# Antibody Fv substitutions against a Sphingomonadales VOC domain-containing protein

Target, a VOC domain-containing protein from Sphingomonadales: MAALLAGNSVDVGIVTNNEDAMIGFYCGILGLSLAGEATLPNGARIRRIACGQSVLRLYIPPSPVQPRPDEHWSAVAGLRYCAMRIDNLATVVDDCRREGVTIVQDVVEPRAGVSAALIADPDGNVIELMQVGNGKQQAE

Starting Fv: VH: EVQLQQSGPELVKPGASVKMSCKASGYTFKHYQMHWNKQSHGKSLEWIGYIFPYNGRTGYNHKFKGKATLTVDKSSSTAYMDVRTLTSEDSAVYYCGRYDEESGFYWGQGTTLTVSS VL: DVLMTQTPLSLPVSLGDQASISCRSSQTLGSGDVKAKLEWYLQKPGQSPKLLIYKASNRGSGVPDRFSGSGSGTDFTLKISRVEAEDLGVYYCFQRGLYPLTFGGGTKLEIK

Predicted structure:
């Protein structure tokens, strides 16, 4: 029996000891919005961050856990990065650079018509920012 | 419980500036966008802009750029709006609102600004 | 800027009536893969606005089930299945999908 999907997106869970900085990055620098929260029976908390049709779920454990080892994203098997498709790549990367965000890889064109950059959140998780085509200019 | 307590009414002369406040409680102030809305004559509503208290990032409605300035004091969980070069067109009720994607604005009680010669 | 047009401007009703309020945007809301971020607020006399509906059709916390929202694209509707005295006031639609964020002009629900 195959899963019967009730939606068209996948959510991503991020375990963090660093709630304030993570919210500051995703909501303050990337401009995403909080979208509710929950407290689990074991005392852990979930902070939900809307990202288009998906939700980034910050899981805050009831007690601090071991941080992820600082390794290049392609050096250890597992879920290692998330991609966000955006229409203003150059502007967002410039904002990230100005705010002191780690730029893992500056803007490149990995294939025709696609531009991408890699940034890191405060915990070192890699986010790929992708733009297909020329993007859109936001009206003033 | 979430509460937004706004400063009291202001009666000011044209050409002056006013700074109104919005004191938040019952939630983590620095994590939520604070928005400001203007209601003229008890009817039409206009969005002024927002501020993200964690890092002070702002976004403004182009109609209010240069007219309104949004700031925060994280230590007192208070958002501020400065409205400059007042004219009678600035007479309105001004609301602060904490924004959450799934619950929309939670609004303060409003601050009435009257600009009169 | 996205113009939000509400009709009617005034809606006289008797208690117990059904009520229907329309909100039309000058541009399609929910650009691309992003859902329409359309909200409905009620402002009772002497009070600040309060959320009724978010994302066009989801009721806010504590909002009675006699309120329902529907629509997509440029046309949105708020319905009240049975009007109660506490429902009287001015209803606003609000879009937050396109900058600047904009409100409708309001619909006053009042007793005949």
């Amino acid at each position: 029996m195959a899963a019967l999907l009730a939606g068209n997106s996948v959510d991503v869970g991020i375990v963090t000891n660093n709630e304030d900085a993570m919210i500051g990055f995703y909501c303050g620098i990337l401009g995403l919005s909080l979208a509710g929260e929950a407290t689990l029976p074991n005392g852990a908390r979930i902070r939900r961050i809307a990202c288009g049709q998906s939700v980034l779920r910050l899981y805050i454990p009831p007690s601090p856990v071991q941080p992820r080892p600082d390794e290049h994203w392609s050096a250890v098997a597992g879920l290692r990065y998330c991609a966000m498709r955006i229409d203003n790549l150059a502007t967002v990367v410039d904002d990230c650079r100005r705010e002191g965000v780690t730029i893992v890889q500056d803007v490149v064109e990995p294939r025709a018509g696609v531009s991408a950059a890699l940034i890191a959140d405060p915990d070192g998780n890699v986010i790929e920012l992708m733009q297909v085509g020329n993007g859109k200019q936001q009206a003033e | 419980e979430v509460q937004l307590q706004q400063s009291g009414p202001e009666l000011v002369k044209p050409g002056a500036s006013v700074k109104m406040s919005c004191k938040a409680s019952g939630y983590t102030f620095k994590h939520y966008q604070m928005h400001w809305n203007k209601q003229s004559h008890g009817k039409s509503l206009e969005w002024i802009g927002y501020i993200f208290p964690y890092n002070g990032r702002t976004g403004y409605n182009h109609k209010f750029k240069g007219k309104a300035t949004l700031t925060v004091d994280k230590s007192s969980s208070t958002a501020y709006m400065d409205v400059r070069t007042l004219t009678s067109e600035d007479s309105a009720v001004y609301y602060c609102g904490r924004y959450d994607e799934e619950s929309g604005f939670y609004w303060g009680q409003g601050t009435t600004l009257t600009v009169s010669s | 800027d996205v113009l939000m047009t509400q009709t009617p401007l005034s809606l006289p009703v008797s208690l117990g009536d059904q009520a229907s309020i329309s909100c039309r945007s000058s541009q399609t809301l929910g650009s691309g893969d992003v859902k329409a971020k359309l909200e409905w607020y009620l402002q009772k006399p002497g009070q600040s606005p309060k959320l009724l509906i978010y994302k066009a059709s989801n009721r806010g916390s504590g909002v009675p089930d006699r309120f329902s929202g529907s629509g997509s694209g440029t046309d949105f509707t708020l319905k009240i299945s049975r009007v109660e005295a506490e429902d009287l006031g001015v209803y606003y639609c609000f879009q937050r999908g396109l900058y600047p964020l904009t409100f409708g002009g309001g619909t006053k629900l009042e007793i005949k």

The site centres on a target helix carrying D20 and G24, the stretch from L34 to G36, and a strand bearing R47 and R48. CDR-H1 and CDR-H2 cover the helix, while the acidic CDR-H3 meets the strands. Binder residues are marked VH or VL, unmarked residues are the target's, and numbering is sequential along each chain.

All structures and binding effects here are computed predictions, however plausible, and none is measured. Each design is made from the baseline, the best design so far, and compared with it.

## 1. VH E101H

VH E101 in CDR-H3 shares a backbone hydrogen bond with L34 and rests against A35 and A50. With histidine, predicted affinity falls sharply, and the baseline stays. The complex cannot be placed reliably, so new contacts are unknown. A ring may fit poorly where the two backbones run close.

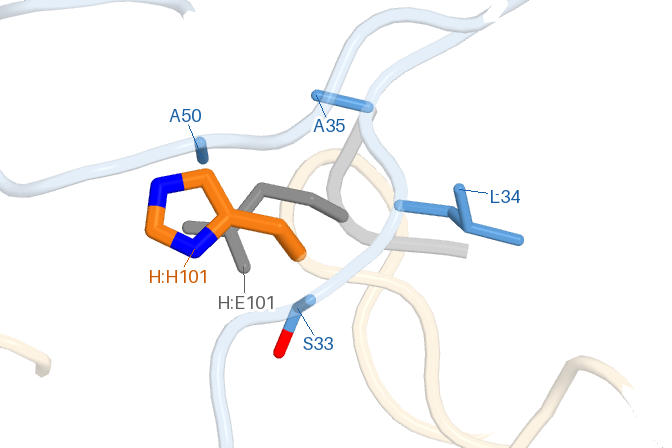
VH E101H, with the old side chain in gray, the new one in orange, and target S33, L34, A35 and A50 in blue. The close-ups each come from a single predicted structure, whose polar contacts are dashed; the description keeps to bonds found in a majority of the models.

## 2. VH Y54L + VL D33N + VL K37Y

VH Y54 in CDR-H2 lies against D20 and G24. In CDR-L1, VL D33 makes a backbone hydrogen bond to Q53, and VL K37 has no lasting contact. Predicted affinity is about unchanged, so nothing is kept. The leucine meets D20 and I23, the asparagine grazes Q53, and the tyrosine grazes G52. New hydrogen bonds from VL G30 to K136 and VL K55 to G52 may offset the lost one.

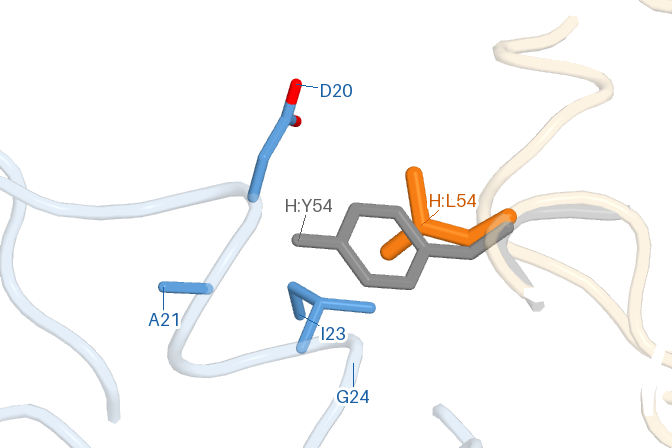
VH Y54L beside target D20, A21, I23 and G24.

## 3. VL A36S + VL L101Y

Neither VL A36 in CDR-L1 nor VL L101 in CDR-L3 holds a contact with the target. The pair gives a predicted gain and becomes the baseline. The new residues also stay off the target, but VL S31 gains a hydrogen bond to D87. Either substitution might act by adjusting the loops.

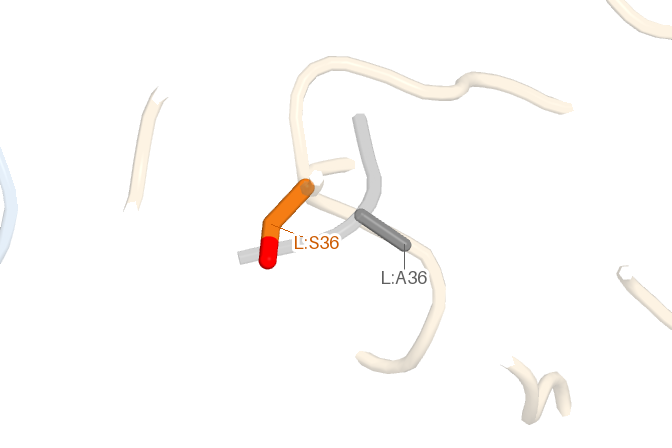
VL A36S, with no target residue near enough to draw.

## 4. VH N55S + VL D33L + VL Y99S

All three contacts are faint in this baseline: VH N55 in CDR-H2 with G24, G28 and I29, VL D33 with Q53, and VL Y99 in CDR-L3 with Q138 through E140. Predicted affinity is lower, and the set is dropped. VH S55 loses touch with the target, VL L33 skims Q53 and R85, and VL S99 skims only E140. Shortening VH N55 may cost helix contact, though its effect is not isolated.

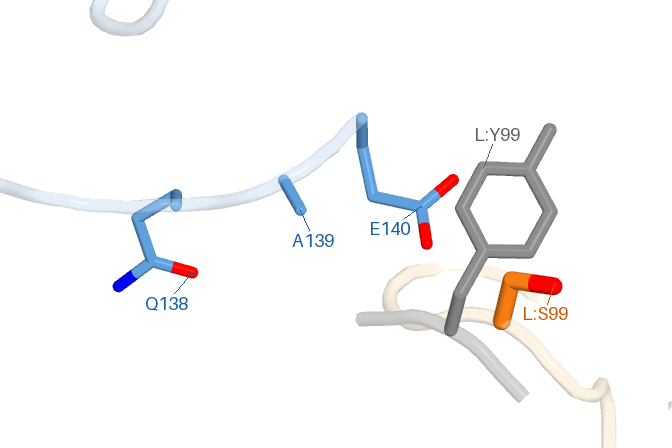
VL Y99S near target Q138, A139 and E140.

## 5. VH Y54I

Isoleucine replaces the tyrosine lying on D20 and G24. Predicted affinity holds level, and the baseline stands. VH I54 adds I23 to those contacts and VH R57 bonds to the G28 backbone, while VH F52 leaves G24 and VL S31 releases D87. The tyrosine ring appears to offer no net advantage over an aliphatic group.

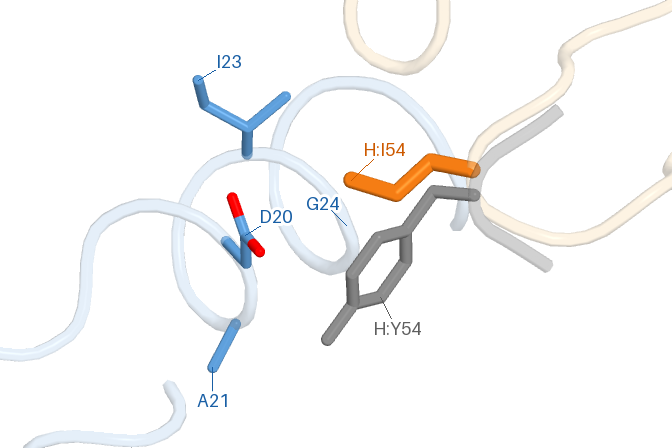
VH Y54I beside target D20, A21, I23 and G24.

## 6. VH H31N + VL P100H

VH H31 in CDR-H1 sits against E19 and I23 and hydrogen-bonds to D20 and R47. VL P100 in CDR-L3 has no stable contact. A large predicted loss rules the pair out. No dependable binding arrangement emerges. Asparagine may fail to bridge helix and strand, or removing the proline may unsettle CDR-L3.

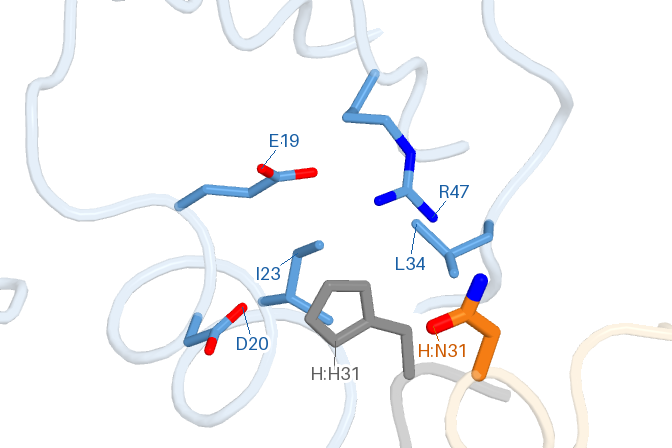
VH H31N among target E19, D20, I23, L34 and R47.

## 7. VL L98G

VL L98 in CDR-L3 only brushes Q138. Predicted affinity is essentially the same, and leucine stays. The glycine makes no lasting contact, and VH F52 loses its contact with G24. The leucine side chain probably contributes little.

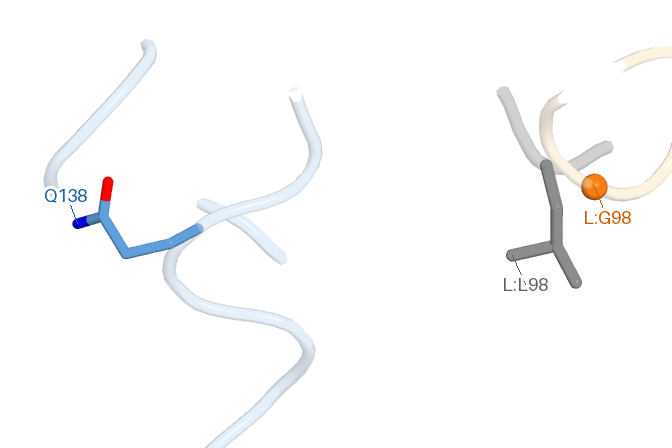
VL L98G near target Q138.

## 8. VH Y54H

Histidine replaces the tyrosine resting on D20 and G24. Predicted affinity rises, making this the baseline. VH H54 still lies on G24 and now hydrogen-bonds to both the side chain and backbone of D20. VH N55 gains a bond to the backbone of G28, and VH R57 to those of G28 and I29, although VH F52 leaves G24. The compact polar ring likely suits the aspartate while preserving the fit against the helix.

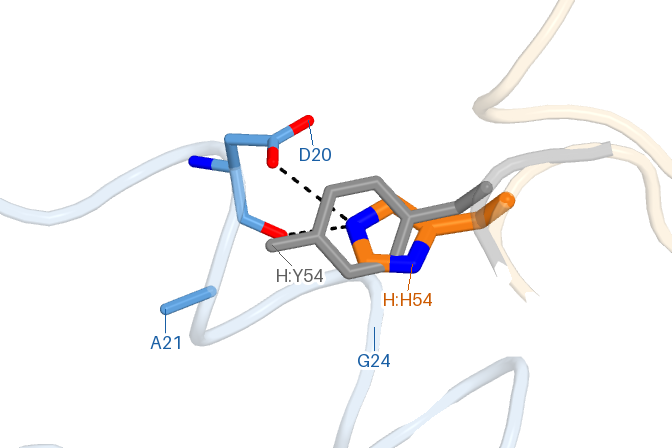
VH Y54H beside target D20, A21 and G24.

## 9. VH H54L + VL L98S

VH H54 bonds to D20 and covers G24, while VL L98 now has no regular contact. The result is a predicted loss, and neither substitution is kept. VH L54 touches D20 without hydrogen bonds, VH N55 loses its bond to G28, and VL S98 stays clear. Leucine's lack of polar side-chain atoms is a plausible cause.

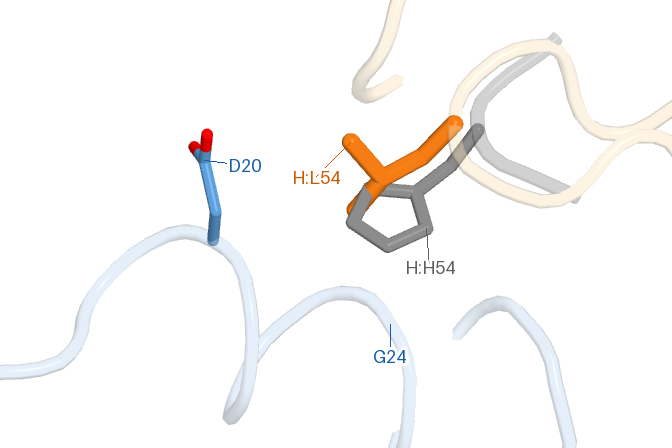
VH H54L beside target D20 and G24.

## 10. VH H54N + VL Y99F

Here the histidine bonded to D20 changes along with VL Y99, which leans on Q138. Predicted affinity falls, leaving the baseline in place. VH N54 only grazes D20 and G24, VL F99 grazes E140, and VH Y99 loses contact with S33. Polarity alone may be insufficient without histidine's reach, though the missing VL hydroxyl could also matter.

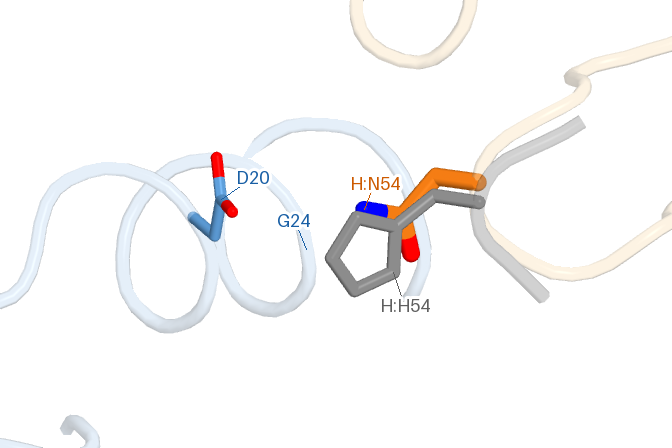
VH H54N beside target D20 and G24.

## 11. VH Y32T + VH Y99R

VH Y32 in CDR-H1 covers L34 and hydrogen-bonds to R47, and VH Y99 in CDR-H3 rests on S33. Predicted affinity is much lower, so both tyrosines stay. Neither replacement holds a contact. VH H31 picks up L34 and VL S31 bonds to D87, but CDR-H2 loses contacts with G24, G28 and I29. One or both rings probably help seat the wider interface.

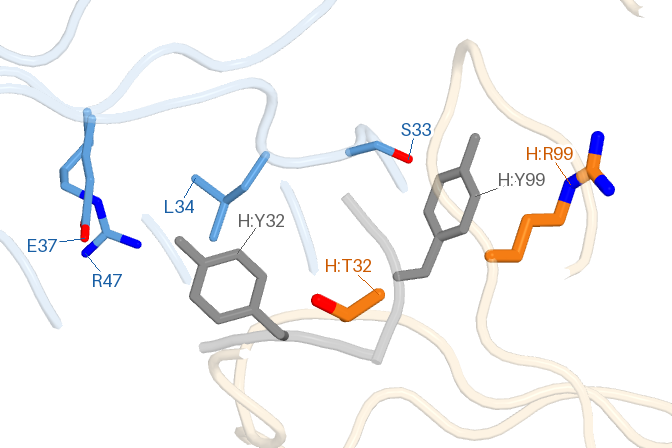
VH Y32T + VH Y99R with target S33, L34, E37 and R47.

## 12. VL L98S

VL L98, which has no regular target contact, now changes alone. Predicted affinity is about unchanged, and the baseline remains. Serine likewise stays clear, while VH Y32 loses its bond to R47 and VL K35 its contact with Q53, at no evident cost. This points to VH H54L as the source of the predicted loss in design 9.

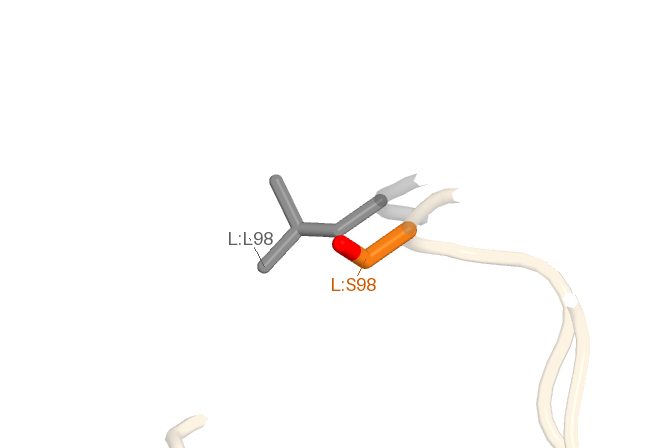
VL L98S, with no target residue near enough to draw.

## 13. VH Y32R + VH E102K

VH Y32 engages L34 and R47, while VH E102 in CDR-H3 lies on A35 and forms a salt bridge with R48. Predicted affinity falls steeply, and the pair is discarded. The modelled complex is too uncertain to assign contacts. Both substitutions put positive charge near target arginines, so repulsion is a likely contributor.

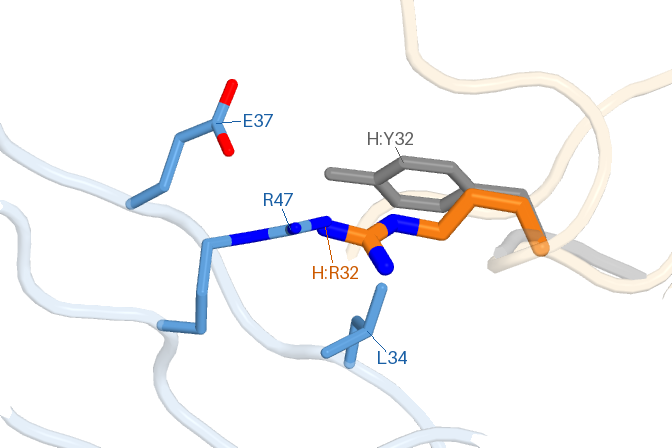
VH Y32R laid onto the earlier design's pose, with target L34, E37 and R47.

## 14. VH F52L + VL K55L

VH F52 in CDR-H2 sits over C27 and G28, and VL K55 in CDR-L2 just reaches G52. The predicted loss is large, and the baseline holds. VH L52 retains only C27, and VL L55 has no stable contact. VH Y32 loses its bond to R47 and VH R57 its salt bridge with E99, although VH N55 settles against G28 and VL D33 against N8. A flat ring may cover the glycine better than leucine does, but the VL substitution could share responsibility.

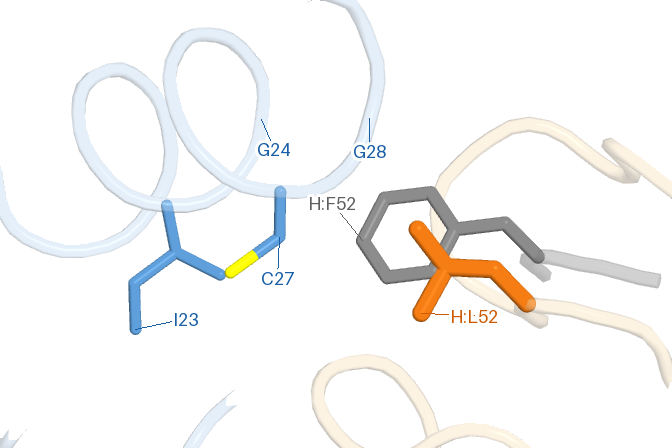
VH F52L beside target I23, G24, C27 and G28.

## 15. VH Y50A + VH F105Y + VL Y99S

VH Y50 in CDR-H2 and VH F105 in CDR-H3 have no persistent target contact, while VL Y99 leans on Q138. Predicted affinity is higher, and all three substitutions enter the baseline. VL S99 rests on A139, both new VH residues stay off the target, and VH R57 loses its bond to I29. These contacts do not explain the predicted gain. VL Y99S also appears in design 4, a predicted loss, and no single substitution can be credited.

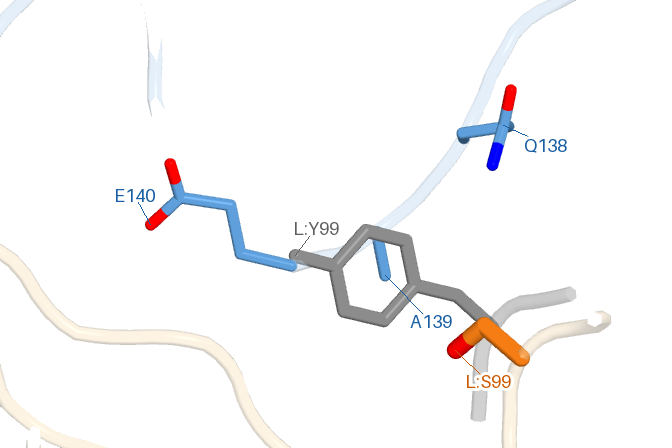
VL Y99S near target Q138, A139 and E140.

## The resulting Fv and what the predictions favor

Design 15 is the best overall, with much higher predicted affinity than the start. It carries VH Y50A + VH Y54H + VH F105Y + VL A36S + VL Y99S + VL L101Y, and its interface is modelled with confidence.

Final Fv: VH: EVQLQQSGPELVKPGASVKMSCKASGYTFKHYQMHWNKQSHGKSLEWIGAIFPHNGRTGYNHKFKGKATLTVDKSSSTAYMDVRTLTSEDSAVYYCGRYDEESGYYWGQGTTLTVSS VL: DVLMTQTPLSLPVSLGDQASISCRSSQTLGSGDVKSKLEWYLQKPGQSPKLLIYKASNRGSGVPDRFSGSGSGTDFTLKISRVEAEDLGVYYCFQRGLSPYTFGGGTKLEIK

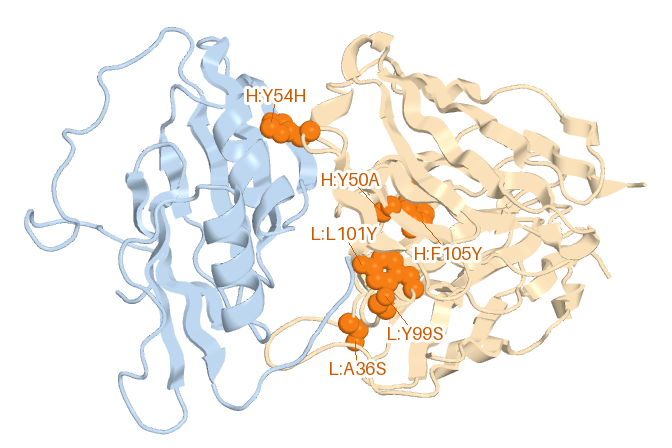
The whole final complex, with the target in pale blue, the binder in pale orange, and side chains that differ from the start as orange spheres.

The predictions favor an interface carried by VH. On the helix, target D20 takes a salt bridge from VH K30 and hydrogen bonds from VH H31 and VH H54. Histidine at VH position 54 is the only predicted gain traced to a single substitution. Farther along, the models favor aromatic VH F52 over C27 and G28, polar VH N55 at the G28 backbone, and basic VH R57 against D95 and E99.

Around the strands, they favor the rings of VH Y32 and VH Y99 on L34 and S33. They also retain the acidic run of VH D100, VH E101 and VH E102, which engages the target backbone and R48. VL touches the target sparingly and tolerates small residues at VL position 98. Positions without direct contact are worth exploring, since they feature in both combinations with a predicted gain.

The predictions argue against histidine at VH position 101 and against trading VH H54 for leucine. On the evidence of combined substitutions only, they also disfavor positive charge facing R47 and R48, and replacing the rings of VH H31, VH Y32, VH F52, VH H54 or VH Y99 with non-aromatic side chains.